# An antibody Fv against archaeal ribonuclease P protein component 1

A valine on a β-strand offers a binder both a hydrophobic side chain to rest against and a stretch of backbone to pair with. It marks this site on ribonuclease P protein component 1 from Archaea, shown here as a sequence that may be one domain of the protein. The binder is an antibody Fv, numbered sequentially along each chain. All structures and verdicts come from computation, and no affinity has been measured.

Target: METMHMSWLARTLTVVGSPDPSLLGRSGVVVEESRNMLTIQNDAGQQRLAKNVIQFTIDGGEPIDGSQVCQRPEDRVQRKYRRN

Starting design: VH: DVQLQESGPSLVKPSQTLSLTCSVTGDSITGAEWSWIRKFPGNRLEYMGFVELSDRTKYNPSLKSRISITRDTSKNQYYLDLNSVTTEDTATYYCANDQRGYWGQGTLVTVSA VL: DIVLTQSPATLSVTPGNSVSLSCRASQSVYQALHWYQQKSHESPRLLIKYVSQSLSGIPSRFSGSGSGTDFTLSINSVETEDFGMYFCQQSVNAISTFGGGTKLEIK

Predicted starting complex, target first:
């Protein structure tokens, strides 16, 4: 099961790549997800991050390219078609 | 100004538990990852683990059953316990928030009979 | 486990000359690559985070570049206070790893 098919709510997100240098290293607990955005919470408060400009990890796992997961969370975690 | 200071014994006997304290001033420890990192003789650095929000921890798998990192936010301190030490655990131990560039001065701990 | 290989192991330089230090990762670390300086009997000092972002107070002669697996720390016009050890660190995973270091010494 790949991390990009799991719920990210209540897990720690860390930005490991972005063309916007001000986003690099941002980290916090995911409190909200929409089609194009993630909201994280840390001591600085809540911050909204556009999925399509970050590569990030969830709980220090395999990196996820945010541009490939710009979909609503219910659509992202559903299996479209499976075999094996 | 954020300062980190390690304290604890400089000499520990094999099979004992190595216990260190990091005292943090100038910032609260509640909202970030607070790490222990050690440097072996020969300049090899090893990330041991960290404690973060809600006392969540992550540990280097090489240490997994021997290491415990805890914190006391009322004292603004966090702690390292490393069980069952051997001479191979001789190192300089640093407490750090390495993501923000905060490091303690380091404390040399020698494990010797 | 992401292995960081630094080269050269030792770099001898005359003050005033410029140098480049290499860090290669065994797999992509994206931009989560950081550079430290450590002098004898001191703590590591974070110079550059996320490839190229200098920390406050770091001289402008230090710069970083690279992406993915190949990274470089450049020091223009090396000064005598720059001699010491240099380490790269990756922070892609929760438990990060460090390179073996490059010793910068006076020629």
């Amino acid at each position: 099961m790949e991390t990009m098919h799991m719920s990210w709510l209540a897990r720690t997100l860390t930005v490991v790549g972005s063309p916007d240098p001000s986003l690099l290293g941002r980290s916090g607990v995911v409190v909200e997800e929409s089609r194009n955005m993630l909201t994280i919470q840390n001591d600085a408060g809540q911050q909204r991050l556009a999925k399509n400009v970050i590569q990030f990890t969830i709980d220090g796992g395999e990196p996820i390219d945010g541009s490939q997961v710009c979909q609503r969370p219910e659509d992202r975690v559903q299996r479209k078609y499976r075999r094996n | 100004d954020v300062q980190l200071q390690e304290s604890g014994p400089s000499l520990v006997k094999p099979s004992q538990t190595l216990s260190l304290t990091c005292s943090v001033t100038g910032d609260s420890i509640t909202g970030a990852e607070w790490s222990w990192i050690r440097k072996f003789p020969g300049n090899r650095l090893e990330y041991m683990g960290f404690v973060e929000l809600s006392d969540r921890t992550k540990y280097n798998p090489s240490l997994k059953s021997r290491i415990s990192i805890t914190r006391d936010t009322s004292k603004n301190q966090y702690y390292l316990d490393l069980n069952s030490v051997t001479t191979e655990d001789t190192a300089t131990y640093y407490c750090a928030n390495d993501q923000r560039g905060y490091w303690g001065q380091g404390t040399l701990v020698t494990v010797s009979a | 486990d992401i292995v960081l290989t630094q080269s050269p192991a030792t770099l001898s330089v005359t003050p005033g000359n410029s140098v480049s230090l290499s860090c290669r990762a065994s797999q992509s670390v994206y931009q989560a690559l950081h550079w430290y300086q450590q002098k004898s009997h001191e703590s590591p000092r974070l110079l550059i985070k996320y490839v190229s972002q200098s920390l406050s107070g770091i001289p402008s002669r230090f710069s970083g570049s690279g992406s993915g697996t190949d990274f470089t720390l450049s020091i223009n016009s090396v000064e005598t206070e720059d001699f010491g050890m240099y380490f790269c660190q990756q922070s892609v995973n929760a438990i990060s790893t460090f390179g073996g270091g490059t010793k910068l010494e006076i020629k």

The valine is target V16. In the starting model, light-chain Q31 and A32 of CDR-L1 hydrogen-bond to it, backbone to backbone. Q31 also lies against target G17 and L24 and bonds to the backbone of target S18, while light-chain Y30 covers target V16, Q55 and P63. From CDR-L2, light-chain Y50 rests on target L24 and G25, and light-chain Q53 bonds to the backbone of target P21. Light-chain V92 of CDR-L3 meets target P63.

In CDR-H2, heavy-chain R56 hydrogen-bonds to target T12 and the backbone of target A10, and heavy-chain K58 to the backbone of target D59. Each variant is made from the running best and compared with it, beginning with this design.

## The rim of the site and CDR-H2

The paired substitution of heavy-chain G31A and light-chain Q53F is predicted to reduce affinity sharply. Heavy-chain G31, in CDR-H1, only grazes target D43, whereas light-chain Q53 bonds to the backbone of target P21, in a helix. A phenylalanine ring cannot supply that bond, and alanine restricts a loop more than glycine does. Either could matter, but the variant has no reliable pose and the mutations are not separated.

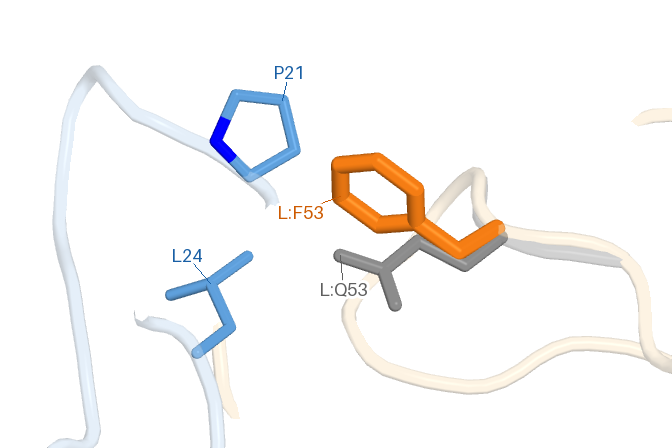
Light-chain Q53F laid onto the earlier design's pose near target P21 and L24, with the old side chain gray, the new one orange and target residues blue. The close-ups each come from a single predicted structure, whose polar contacts are dashed; the text goes by what most predictions agree on, which may be fewer bonds.

Following heavy-chain R56Y, the Fv is expected to bind more weakly. The long, flexible arginine reaches target A10 and T12 with its hydrogen-bonding tip. Tyrosine is uncharged and stiffer, and may fit poorly beside this strand. The model cannot place the variant with confidence, so that reading is tentative.

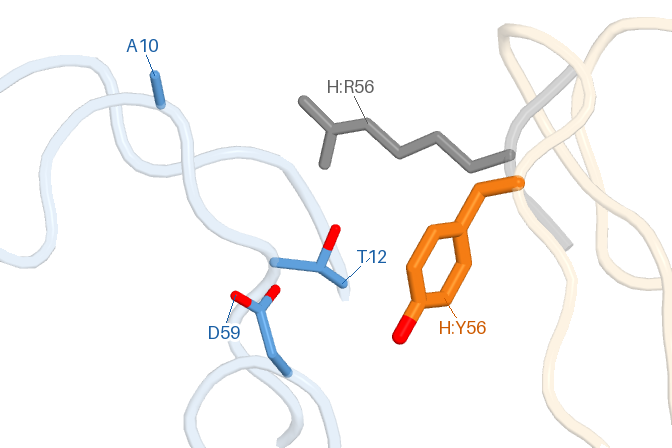
Heavy-chain R56Y with target A10, T12 and D59.

For heavy-chain L53I, the computed verdict is neutral. Neither leucine nor isoleucine keeps a steady contact with the target from this CDR-H2 position, so moving the side-chain branch plausibly matters little. The bond from heavy-chain K58 to target D59 disappears without an evident cost, which suggests it is not decisive alone. The mutation is not kept.

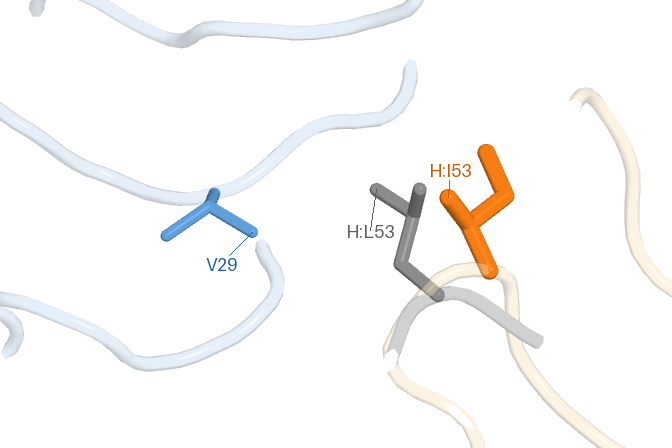
Heavy-chain L53I with target V29.

Heavy-chain R56P together with light-chain A94T strongly disfavors binding in the prediction. Proline cannot make the arginine's bonds to target A10 and T12, and it constrains the CDR-H2 backbone. Threonine adds a branched side chain in CDR-L3, where alanine just brushes target G60. With no dependable pose, lost bonds, loop distortion and crowding all remain possible. The starting design is still the running best.

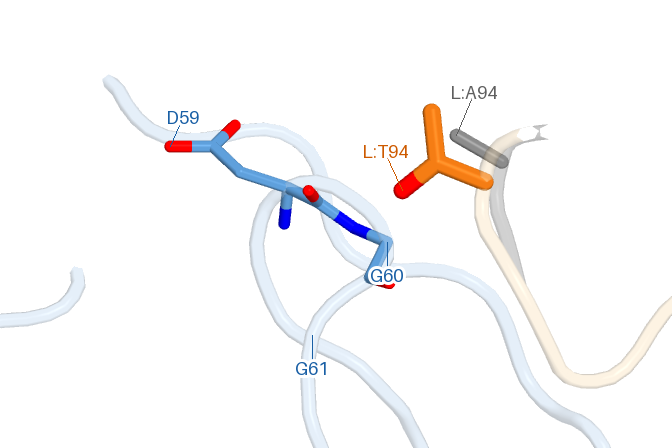
Light-chain A94T laid onto the earlier design's pose, with target D59, G60 and G61.

## Along the strand from target T12 to V16

For predicted binding, light-chain V29A/A32M is beneficial. Light-chain V29 has only a glancing contact with target V16, and the smaller alanine has no steady contact. At position 32, methionine lies against target V16 as alanine did, although the backbone hydrogen bond from this position no longer appears. A longer, pliable hydrophobic side chain may fit the valine better, or the smaller residue at 29 may let CDR-L1 settle differently. Neither mutation is tested alone, and both enter the running best.

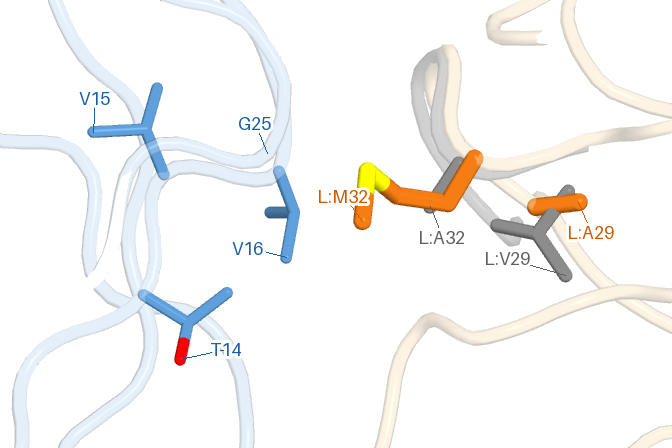
Light-chain V29A/A32M with target T14, V15, V16 and G25.

With heavy-chain E33K, the modelled strength of binding grows. The glutamate in CDR-H1 has no steady partner on the target, and the lysine only just reaches target T14. So faint a contact hardly explains the gain. Electrostatics may contribute, since the site includes the acidic target residues D43, D59 and E62, but no salt bridge is seen. Heavy-chain K33 joins the running best.

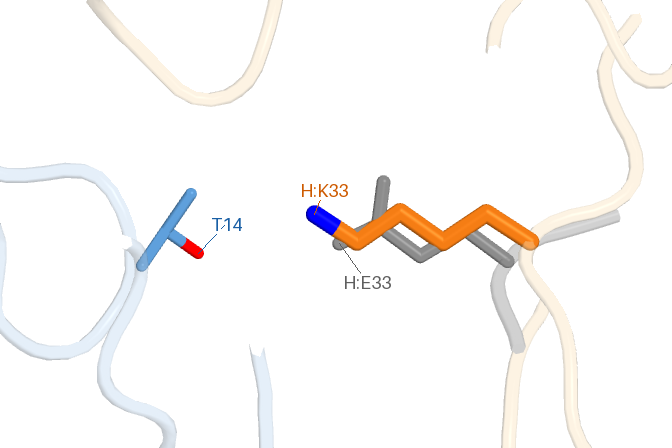
Heavy-chain E33K with target T14.

The heavy-chain K33E/E52Q substitution lowers predicted affinity. Position 33 loses its light touch on target T14, and position 52, in CDR-H2, loses a similarly faint one on target T12. Returning to glutamate at 33 undoes the preceding gain and could account for the decline. The effect of E52Q itself remains unknown, and the running best keeps K33 and E52.

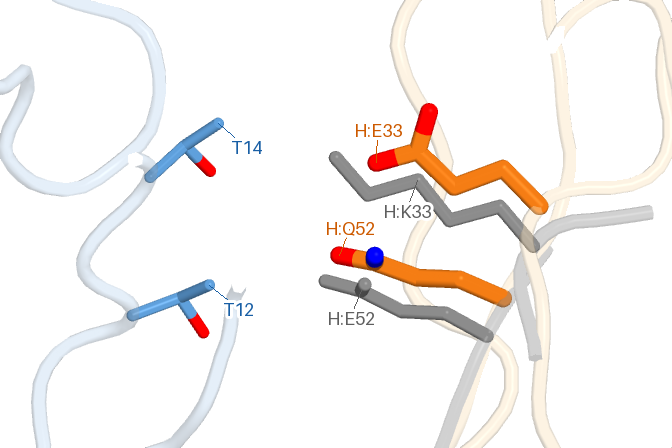
Heavy-chain K33E/E52Q with target T12 and T14.

## CDR-L1 and its neighbors, from target L24 to P63

Following light-chain Q31S/Y50L, the Fv is predicted to bind much more weakly. Serine retains the backbone pairing with target V16 and the contact with target L24, but loses the glutamine's contact with target G17 and its bond to target S18. Leucine at 50 still meets target L24 but no longer covers target G25. Light-chain Q53 also loses its bond to target P21. Both side chains shrink and the whole patch seems to loosen, though the share due to each is unclear.

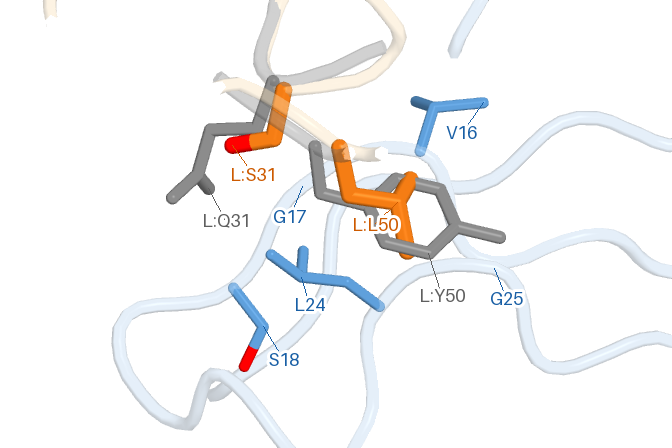
Light-chain Q31S/Y50L with target V16, G17, S18, L24 and G25.

Heavy-chain K58Y with light-chain Y30R is computed to be strongly destabilizing for binding. The first mutation removes the amine that bonds to the backbone of target D59. The second replaces the ring spanning target V16, Q55 and P63 with a flexible, charged chain, probably a poor match for valine and proline. No trustworthy pose emerges, and this pair cannot show which change matters more.

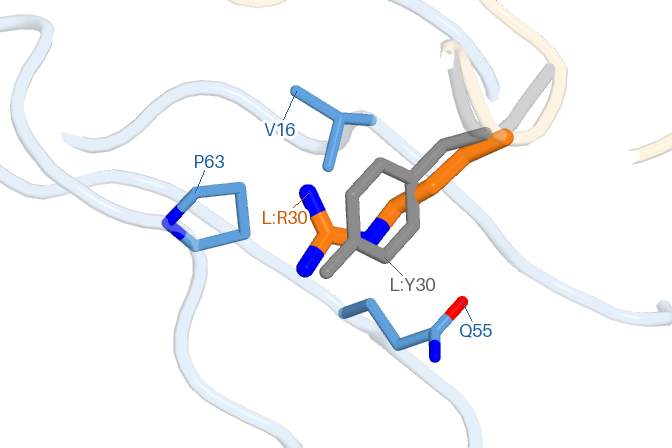
Light-chain Y30R laid onto the earlier design's pose, with target V16, Q55 and P63.

Light-chain Y30S on its own heavily disfavors binding in the model. Serine keeps a hydroxyl but is far too small to span target V16, Q55 and P63, and the complex again lacks a convincing pose. This single mutation supports the idea that the broad ring of Y30 anchors the interface. It also makes loss of that ring a plausible contributor to the previous result. Y30 stays.

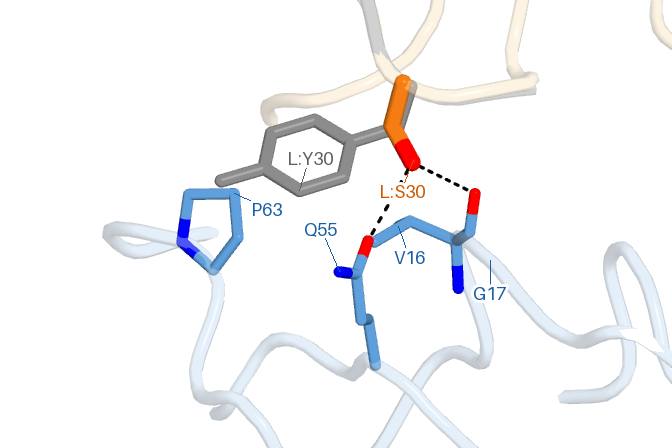
Light-chain Y30S with target V16, G17, Q55 and P63.

## The target T12 strand and the D59–P63 loop

For binding to the target, heavy-chain R56L/K58R is predicted to be neutral. In the running best, heavy-chain R56 bonds to target T12, no longer to A10, and heavy-chain K58 bonds to the backbone of target D59. Leucine and arginine keep only marginal contact with T12 and D59, respectively. These bonds therefore look dispensable, unless the mutations offset each other. The earlier R56Y result may owe more to the tyrosine's shape than to lost bonding, although it comes from a different parent design. Neither mutation is kept.

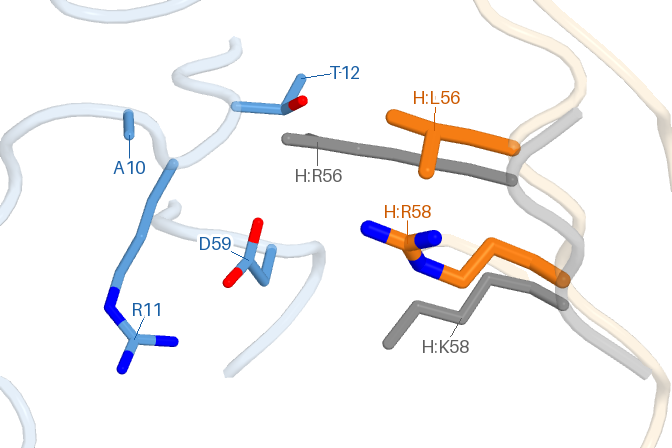
Heavy-chain R56L/K58R with target A10, R11, T12 and D59.

In the light-chain N93L variant, the expected strength of binding persists. In the running best, this CDR-L3 asparagine hydrogen-bonds to the backbone of target G60 and G61. Leucine is similar in size but nonpolar, and instead skims the loop from target G60 to P63. Bonds to an exposed loop compete with water, which may explain why trading them for light contact changes little. N93 is retained.

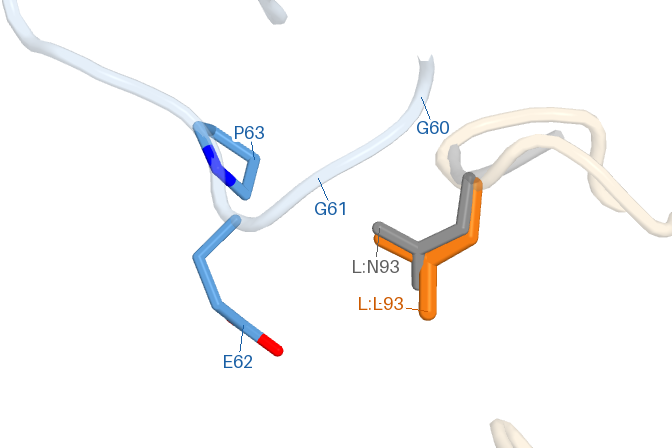
Light-chain N93L with target G60, G61, E62 and P63.

## The surfaces around target V16 and L24

Combining heavy-chain R56M with light-chain Q31R greatly reduces predicted affinity. Methionine gives up the bond to target T12 and finds no steady contact. Arginine at light-chain 31 preserves the backbone pairing with target V16 and still meets target L24, but loses target G17 and S18, just as serine does. Because a nonpolar residue at heavy-chain 56 is tolerated in R56L/K58R, Q31R is the likelier cause, though this variant does not isolate it.

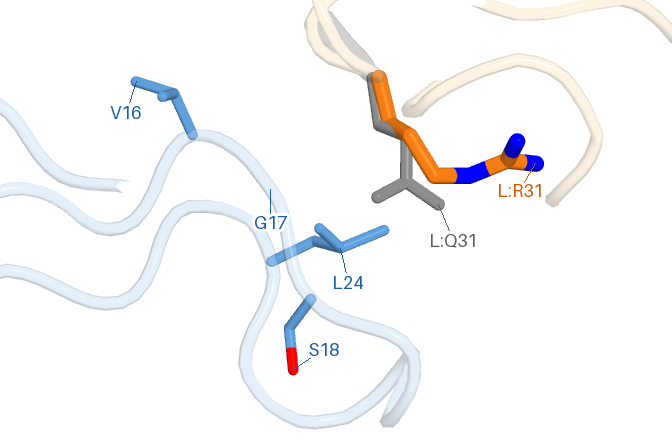
Light-chain Q31R with target V16, G17, S18 and L24.

After light-chain Q31Y alone, the Fv is modelled to bind more weakly. The pairing with target V16 and the contact with target L24 survive, while the contact with target G17 and the bond to target S18 go. Serine, arginine and tyrosine thus share one pattern. Backbone pairing tolerates all of these side chains, but glutamine seems to have the length and amide tip to lie along G17 and reach the S18 backbone. Q31 remains.

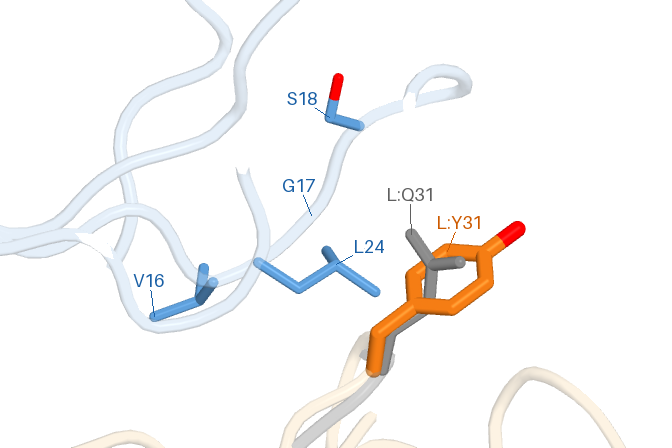
Light-chain Q31Y with target V16, G17, S18 and L24.

For heavy-chain G31Y with light-chain V92Q, the computed verdict is a large destabilization of binding. Tyrosine puts a bulky ring where glycine lightly touches target D43. Glutamine replaces the compact hydrophobic valine on target P63 with a longer, polar chain. No reliable pose is available to separate these effects. Both variants that alter heavy-chain G31 fare very poorly, but each also changes a light-chain contact, so a need for glycine is unproven.

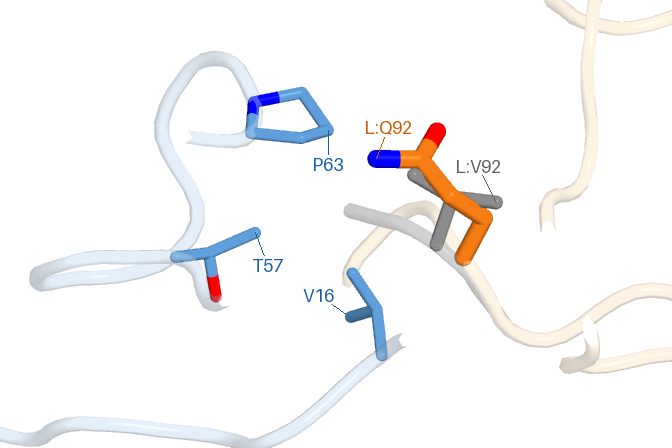
Light-chain V92Q with target V16, T57 and P63.

Light-chain Y50I disfavors binding in the prediction. Isoleucine keeps target L24 but loses target G25, and the bond from light-chain Q53 to target P21 goes too, as in the variant containing Y50L. Light-chain M32 gains contact with target L24 and G25, and heavy-chain K58 settles against target D59, without making up the difference. A flat ring probably covers the exposed backbone at a glycine better than a branched aliphatic group does, and may help position Q53. Y50 is kept.

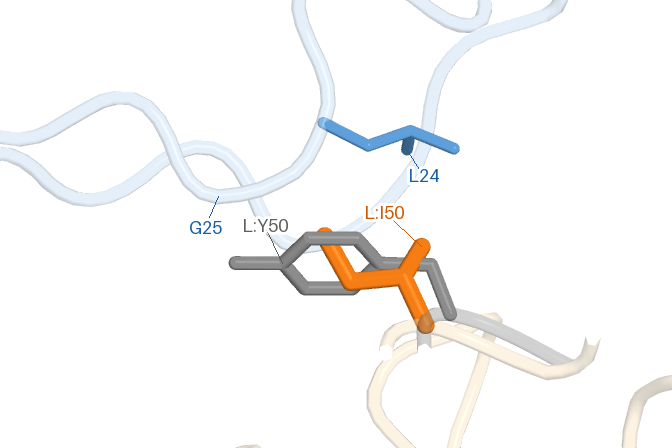
Light-chain Y50I with target L24 and G25.

## The whole interface

The best design overall carries light-chain V29A/A32M and heavy-chain E33K. Its predicted binding is far better than that of the starting design, and its modelled interface is moderately confident.

Final design: VH: DVQLQESGPSLVKPSQTLSLTCSVTGDSITGAKWSWIRKFPGNRLEYMGFVELSDRTKYNPSLKSRISITRDTSKNQYYLDLNSVTTEDTATYYCANDQRGYWGQGTLVTVSA VL: DIVLTQSPATLSVTPGNSVSLSCRASQSAYQMLHWYQQKSHESPRLLIKYVSQSLSGIPSRFSGSGSGTDFTLSINSVETEDFGMYFCQQSVNAISTFGGGTKLEIK

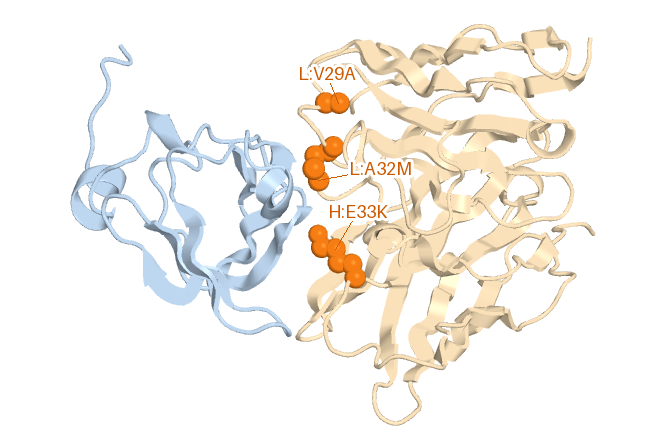
The whole final complex, with the target pale blue, the binder pale orange and the side chains that differ from the start as orange spheres.

The predictions favor an interface carried mainly by the light chain, around target V16, L24 and P63. They favor a broad aromatic ring at light-chain 30 across target V16, Q55 and P63, glutamine at light-chain 31 to reach target G17 and S18, and tyrosine at light-chain 50 over target L24 and G25. Methionine at light-chain 32 is favored together with alanine at 29. Light-chain Q53 and V92 supply a polar contact at target P21 and a hydrophobic one at target P63, though neither is tested alone.

On the heavy chain, the predictions prefer lysine to glutamate at 33. There is some latitude at heavy-chain 53, at heavy-chain 56 and 58 changed together, and at light-chain 93. The changes to avoid are a small polar residue at light-chain 30, a side chain at light-chain 31 that gives up the bond to target S18, a branched aliphatic residue at light-chain 50, and tyrosine or possibly proline at heavy-chain 56.